Interviewer: What surface of the target does the binder cover?

Designer: The target is a dUTPase-like domain-containing protein. The minibinder's second and third helices lie across a short helical stretch, neighbouring strands and their loops. Every structure here is computed, and each effect on binding comes from calculation rather than experiment.

Interviewer: The target sequence is: MILGIDKVLELIKTKNLVEGLDQEHLNFEGCGIDIRIGELYEMVEDEGFLHIETRKTPNFKLIAEYDKEKPIKIKLKPGKVYSATTIEKINTPEDLFGWFIPRSTLYKCGIVVQGIRTDPGYKGKFSFIMINTSNKDFEIQMGARIANMVFHKVEGKANLYKGQWQGGRAFIPKEEKQVKQENFIQEK

The starting binder is: DEVERFLREKERFFRDNGFHEGADDLRAIYENAMGNPKLSKRQILTILQMVAEQLLIQMLIMQ

Predicted structure:
Amino acid sequence: MILGIDKVLELIKTKNLVEGLDQEHLNFEGCGIDIRIGELYEMVEDEGFLHIETRKTPNFKLIAEYDKEKPIKIKLKPGKVYSATTIEKINTPEDLFGWFIPRSTLYKCGIVVQGIRTDPGYKGKFSFIMINTSNKDFEIQMGARIANMVFHKVEGKANLYKGQWQGGRAFIPKEEKQVKQENFIQEK
Amino acid sequence: DEVERFLREKERFFRDNGFHEGADDLRAIYENAMGNPKLSKRQILTILQMVAEQLLIQMLIMQ
Repeated sequence: MILGIDKVLELIKTKNLVEGLDQEHLNFEGCGIDIRIGELYEMVEDEGFLHIETRKTPNFKLIAEYDKEKPIKIKLKPGKVYSATTIEKINTPEDLFGWFIPRSTLYKCGIVVQGIRTDPGYKGKFSFIMINTSNKDFEIQMGARIANMVFHKVEGKANLYKGQWQGGRAFIPKEEKQVKQENFIQEK
Repeated sequence: DEVERFLREKERFFRDNGFHEGADDLRAIYENAMGNPKLSKRQILTILQMVAEQLLIQMLIMQ
């Protein structure tokens, strides 16, 4: 079912399940590990589309990045759409599936955060959308804990992630062809 | 009102299942969004639907 924190800690040590943690910012809550905001992008005036074979997101501009020596505070403006990435990278084993669960503080301040998952075989940072739905600025400091990641054991075999978001892409500024999942369980 | 009906229905659902934090979070989103004059009622409903789905997932995985 859900992995307990002892199993998560073991996999961090033995499988490098989560990279980019440090002892001062290490925090466990329930069965999961807290994840920090690393980069923040602002959506610019641009169009996106989703077609049968191709896709494109709107373009985004980097407006803040975590720097341990000079931690930047930045305001999310009402009505604006942001894309953010994590400091941490996830190296998802073949037999694990994970959920990215936003912290309640964000919802209580009127900040909507995209829920995301990590599939077996995914390796990289996460990217996610944040929207300030209130009529007030919301101040976030780069490096703040924004979500808790929990992991599940996969029963049976999974088709390993081969998608185009590998590595933690924040957006897709140019039209690209979508990759199909093929060759289920081809190993012999 | 469709927005308020949706909110009350999902709040009740979360509270009936013991997920009081989720019900509180959903209401907080509603109150913040209703205080924003640039959001239409349809946009607020869409936001609430999206947040409620994420909260439902959170409730189910924490069982």

The first trial is D25N. The binder's Asp25 hydrogen-bonds to the target's Ser104, rests against Tyr107 and forms a salt bridge with Lys108. Is the mutation predicted to enhance affinity, reduce it or be neutral?

Designer: To enhance it, so D25N enters the parent sequence. Asn25 keeps the Ser104 and Tyr107 contacts and hydrogen-bonds to Lys108, while the binder's Ile29 gains the target's Val112. A neutral amide may be easier to bury here than a charge.

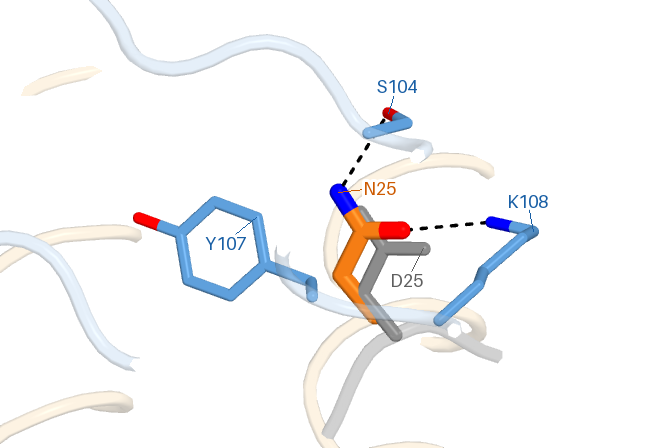
D25N beside the target's Ser104, Tyr107 and Lys108, with the old side chain gray, the new one orange and target residues blue. In every panel, a dashed line is a polar contact in that particular model; some don't hold up in repeat predictions, and the text doesn't count them.

Interviewer: The binder's Asn32 hydrogen-bonds to the target's Lys108 backbone and touches Gly110 and Ser134. In the model, does N32Y help, hurt or make no difference?

Designer: It makes little difference, and the parent sequence stays. Tyr32 keeps those contacts and adds packing against Lys108 and Cys109, but the binder's Ala28 loses Lys108, perhaps offsetting the gain.

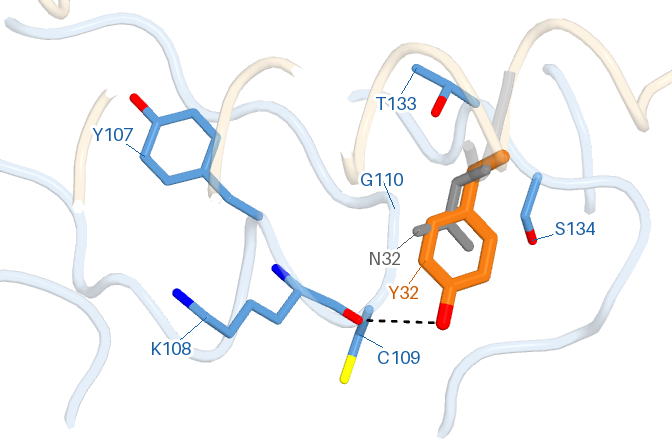
N32Y with the target's Lys108, Cys109, Gly110 and Ser134.

Interviewer: Leu39, in a binder loop, only grazes the target's Thr133. Is L39A predicted to lose affinity?

Designer: Yes. Ala39 has no stable target contact, and the binder's Asn32 and Asn36 lose their hydrogen bonds to the target backbone. Leucine probably braces the loop and positions those neighbours.

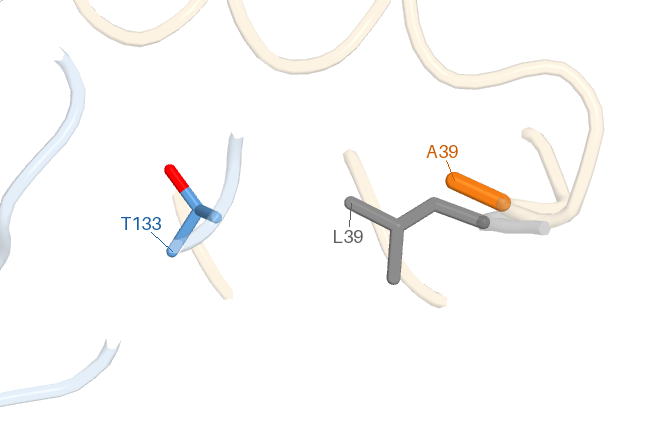
L39A near the target's Thr133.

Interviewer: How would you categorise L55E? The binder's Leu55, on helix three, just brushes the target's Tyr107.

Designer: As affinity-reducing in the prediction. No reliable binding arrangement emerges. Such a faint contact explains little, though a charge here might disturb the binder's own hydrophobic packing.

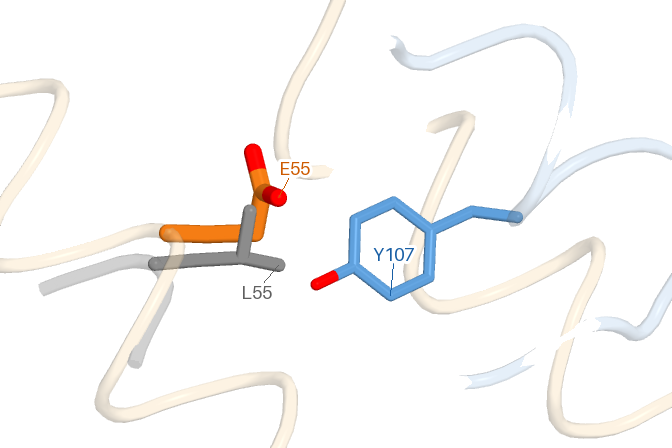
L55E near the target's Tyr107.

Interviewer: Rate N32D, which replaces the binder amide that bonds to the target's Lys108 backbone.

Designer: It is predicted to hurt badly, leaving the binder's placement uncertain. Aspartate has nearly the same shape, but its side chain cannot donate a hydrogen bond, and its charge may be unwelcome beside backbone carbonyls.

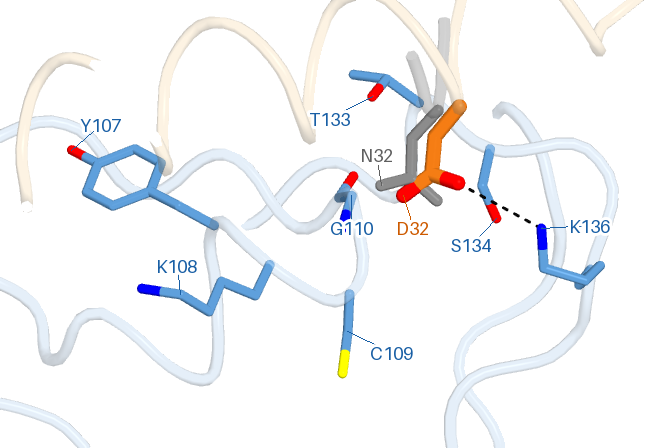
N32D with the target's Lys108, Gly110 and Ser134.

Interviewer: Take N25Y, N32T, M50G and I57W together. The binder's Asn25 contacts the target's Ser104, Tyr107 and Lys108, Asn32 bonds to the Lys108 backbone, Met50 skims Val112, and Ile57 lies on Trp99. Does computed affinity fall?

Designer: Yes, steeply, and the model cannot settle on a complex. The large rings could crowd the interface and glycine could weaken helix three, but no single mutation can be blamed.

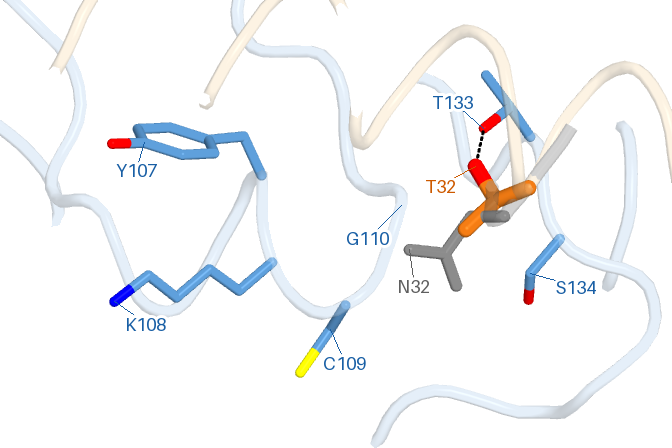
N32T, one mutation of this set, with the target's Lys108, Gly110 and Ser134.

Interviewer: Categorise A28Y, I29V, N32L and A33Y combined. The binder's Ala28 meets the target's Lys108, Ile29 sits on Tyr107, Gly110 and Val112, Asn32 bonds to the Lys108 backbone, and Ala33 is at the edge of Thr133.

Designer: Predicted to reduce affinity, with no dependable placement. Reshaping so much of helix two may spoil its fit, though the individual effects cannot be separated.

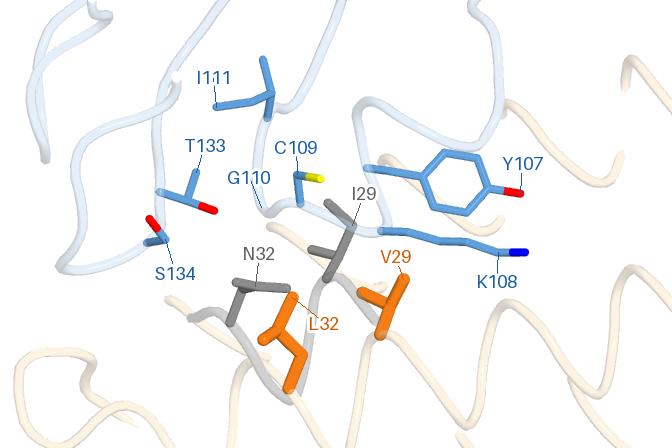
N32L and I29V with the target's Tyr107, Lys108, Gly110 and Ser134.

Interviewer: What about N32F, putting a plain aromatic ring where the binder's asparagine touches the target's Lys108, Gly110 and Ser134? Helpful, harmful or neutral?

Designer: Neutral in the model, so the parent sequence keeps asparagine. Phe32 lacks the backbone hydrogen bond but covers Lys108, Cys109, Gly110 and Ser134. Ring packing apparently can stand in for that bond.

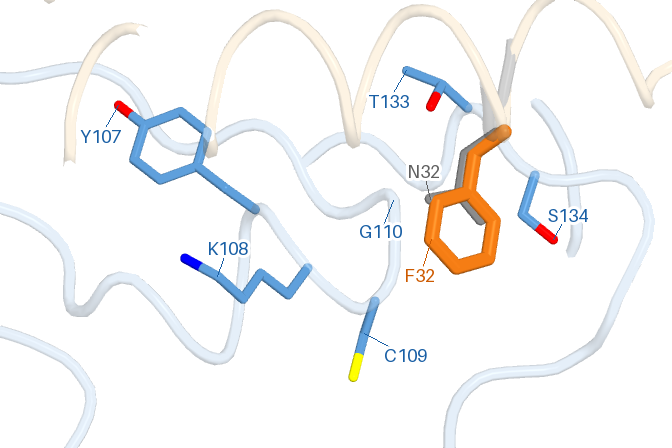
N32F with the target's Lys108, Cys109, Gly110 and Ser134.

Interviewer: The binder's Ile29 nestles against the target's Tyr107, Gly110 and Val112. Is I29R expected to lose affinity?

Designer: Yes, a great deal, and no convincing complex is found. That patch is largely nonpolar, so a long, charged arginine probably has neither room nor a partner.

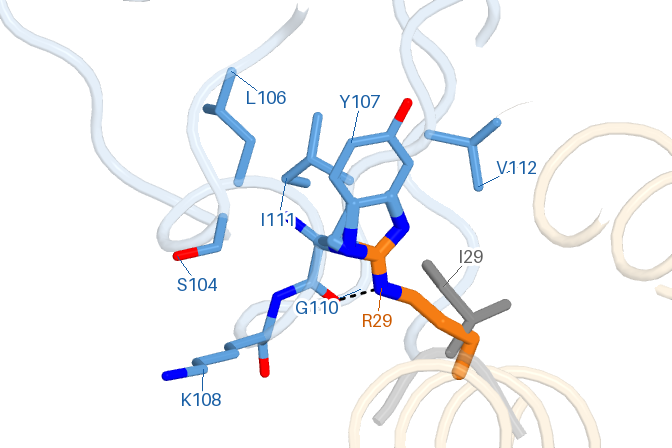
I29R with the target's Tyr107, Gly110 and Val112.

Interviewer: The binder's Ala28 lies against the target's Lys108. Which category does A28M fall into?

Designer: Affinity-reducing, by prediction. The binding position becomes uncertain. Helix two may pass too close to the target here for a long side chain.

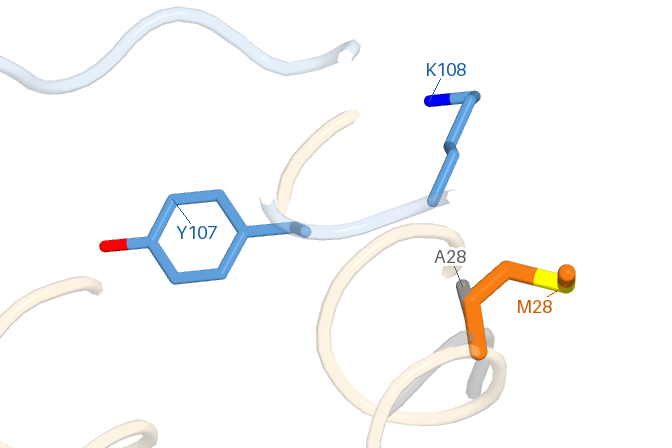
A28M beside the target's Tyr107 and Lys108.

Interviewer: The binder's Glu21 touches and hydrogen-bonds to the target's Ser104. How do you rate E21D?

Designer: Computed as neutral, and it is not carried forward. Asp21 keeps the hydrogen bond and trades the Ser104 packing for a salt bridge with Lys108. This end of the interface seems to accept either acid.

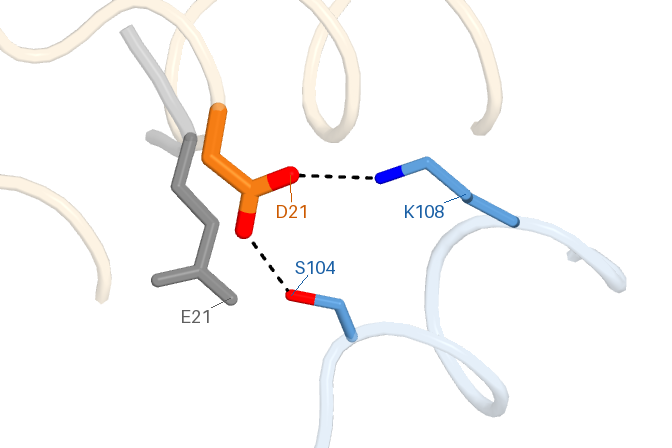
E21D with the target's Ser104 and Lys108.

Interviewer: The binder's Ile61 rests on the target's Trp99 and His152. Does I61W lose affinity in the model?

Designer: Yes, it does. Trp61 keeps His152 and reaches Phe97 but leaves Trp99, while the binder's Met62 loses the target's Ile2 and Val150. The rigid ring may push the helix end out of place.

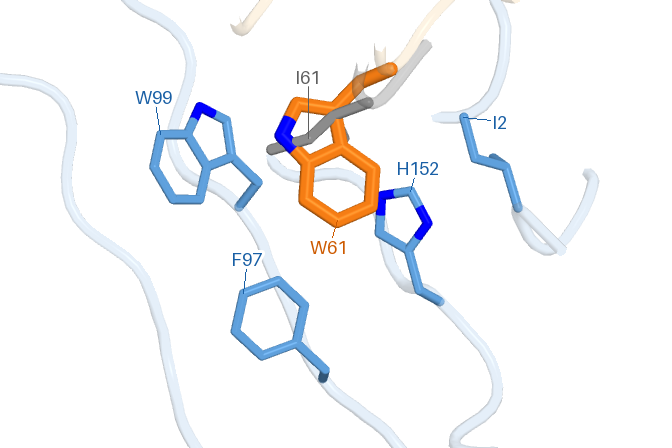
I61W with the target's Ile2, Phe97, Trp99 and His152.

Interviewer: And how would you class I61M, replacing that same isoleucine on Trp99 and His152?

Designer: As neutral for predicted affinity, so the parent sequence stands. Met61 retains both contacts and adds Phe97. A flexible chain seems to fit where tryptophan struggles, without any clear advantage.

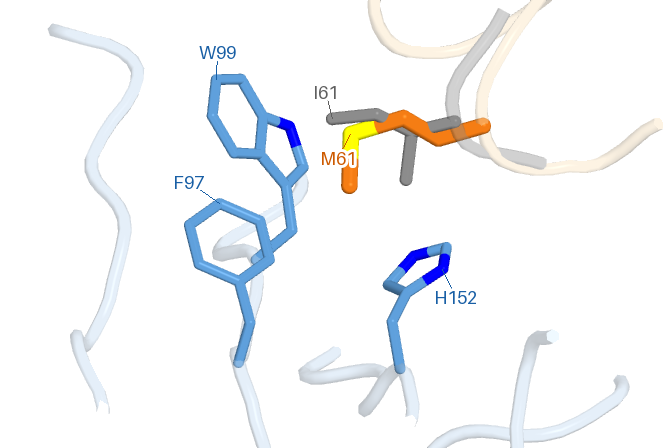
I61M with the target's Phe97, Trp99 and His152.

Interviewer: The binder's Gln58 leans on the target's Ile101. Does Q58T help, hurt or do neither?

Designer: It is predicted to help, and joins D25N in the parent sequence. Thr58 keeps Ile101 and adds a hydrogen bond to the target's Trp99. Its short side chain plausibly holds a hydroxyl near the indole nitrogen while the methyl group packs.

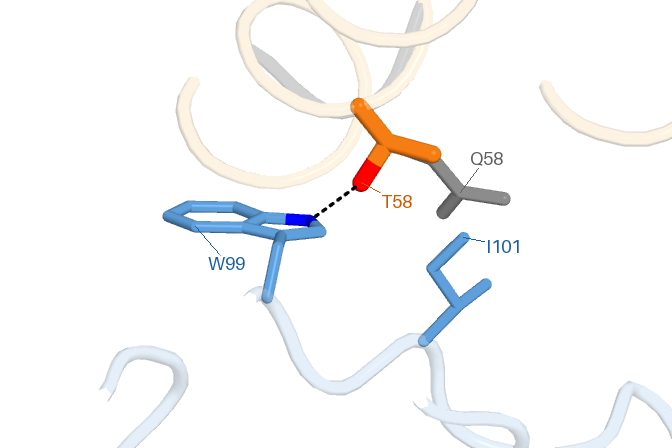
Q58T with the target's Trp99 and Ile101.

Interviewer: Consider D24V, A33L, I47V and Q54N. The binder's Asp24 and Ala33 lightly touch the target's Lys108 and Thr133 respectively, Ile47 rests on Thr133, and Gln54 bonds to the Val113 backbone and lies against Gln114. Is affinity expected to drop?

Designer: Yes, sharply, with no trustworthy placement. Asn54 may be too short to reach the backbone, but any of the other mutations could contribute.

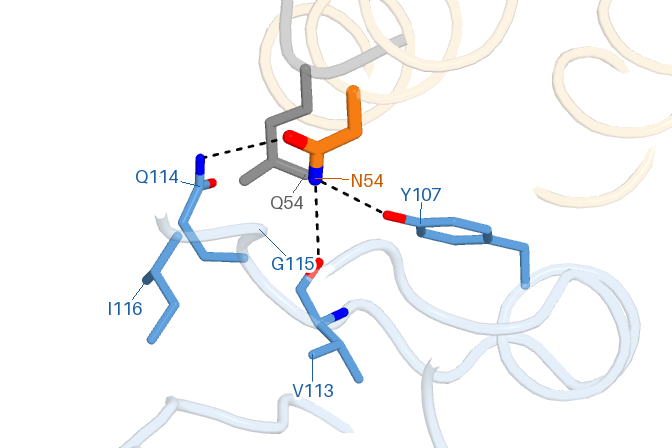
Q54N, one mutation of this set, with the target's Val113, Gln114 and Gly115.

Interviewer: Categorise L7F, H20D, D24A and N32Y together. The binder's Leu7 and His20 make no lasting target contact, Asp24 grazes the target's Lys108, and Asn32 bonds to that lysine's backbone and touches Gly110 and Ser134.

Designer: Strongly affinity-enhancing in the prediction, and all four enter the parent sequence. Tyr32 keeps the backbone bond and spreads over Lys108, Cys109, Gly110 and Ser134. Phe7 and Asp20 stay clear of the target, and Ala24 brushes its Tyr107. The binder's Glu21 now hydrogen-bonds to Tyr107 and Ala28 packs there, while Glu21 and Asn25 let go of Ser104. Helix two may have settled more snugly around Tyr107. N32Y alone was neutral in an earlier parent sequence, so no single mutation gets the credit.

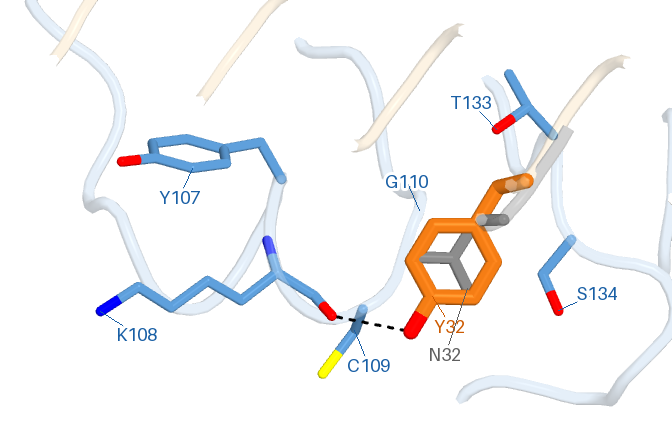
N32Y, one mutation of this set, with the target's Lys108, Cys109, Gly110 and Ser134.

Interviewer: Which design comes out best overall?

Designer: That one, predicted to bind far better than the start. It carries L7F, H20D, D24A, D25N, N32Y and Q58T.

Its sequence is: DEVERFFREKERFFRDNGFDEGAANLRAIYEYAMGNPKLSKRQILTILQMVAEQLLITMLIMQ

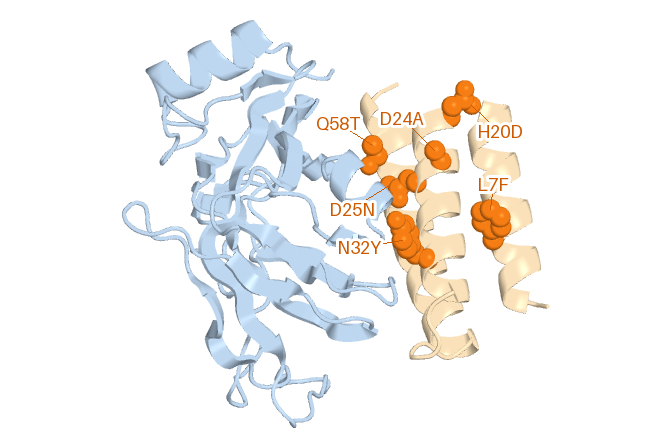
The whole final complex, with the target pale blue, the binder pale orange and side chains that differ from the start as orange spheres.

Interviewer: So what does this target want from a binder?

Designer: On the binder's second helix, the predictions favor residues gathered around the target's Tyr107: an acid at 21, a neutral amide at 25, a small residue at 28 and hydrophobic isoleucine at 29. Position 32 accepts asparagine or an aromatic ring over the target's Lys108 to Gly110. In the binder's loop, they favor keeping Leu39, which appears to support Asn36 as it bonds to the target's Thr133 and Ser134 backbone.

On helix three, they favor threonine at 58 bonding to the target's Trp99, with isoleucine or methionine at 61 beside it. The binder's Gln54 also bonds to the target's Val113 and Gly115 backbone, though it is never varied alone. The predictions argue against arginine at 29, acids at 32 or 55, extra bulk at 28, alanine at 39 and tryptophan at 61.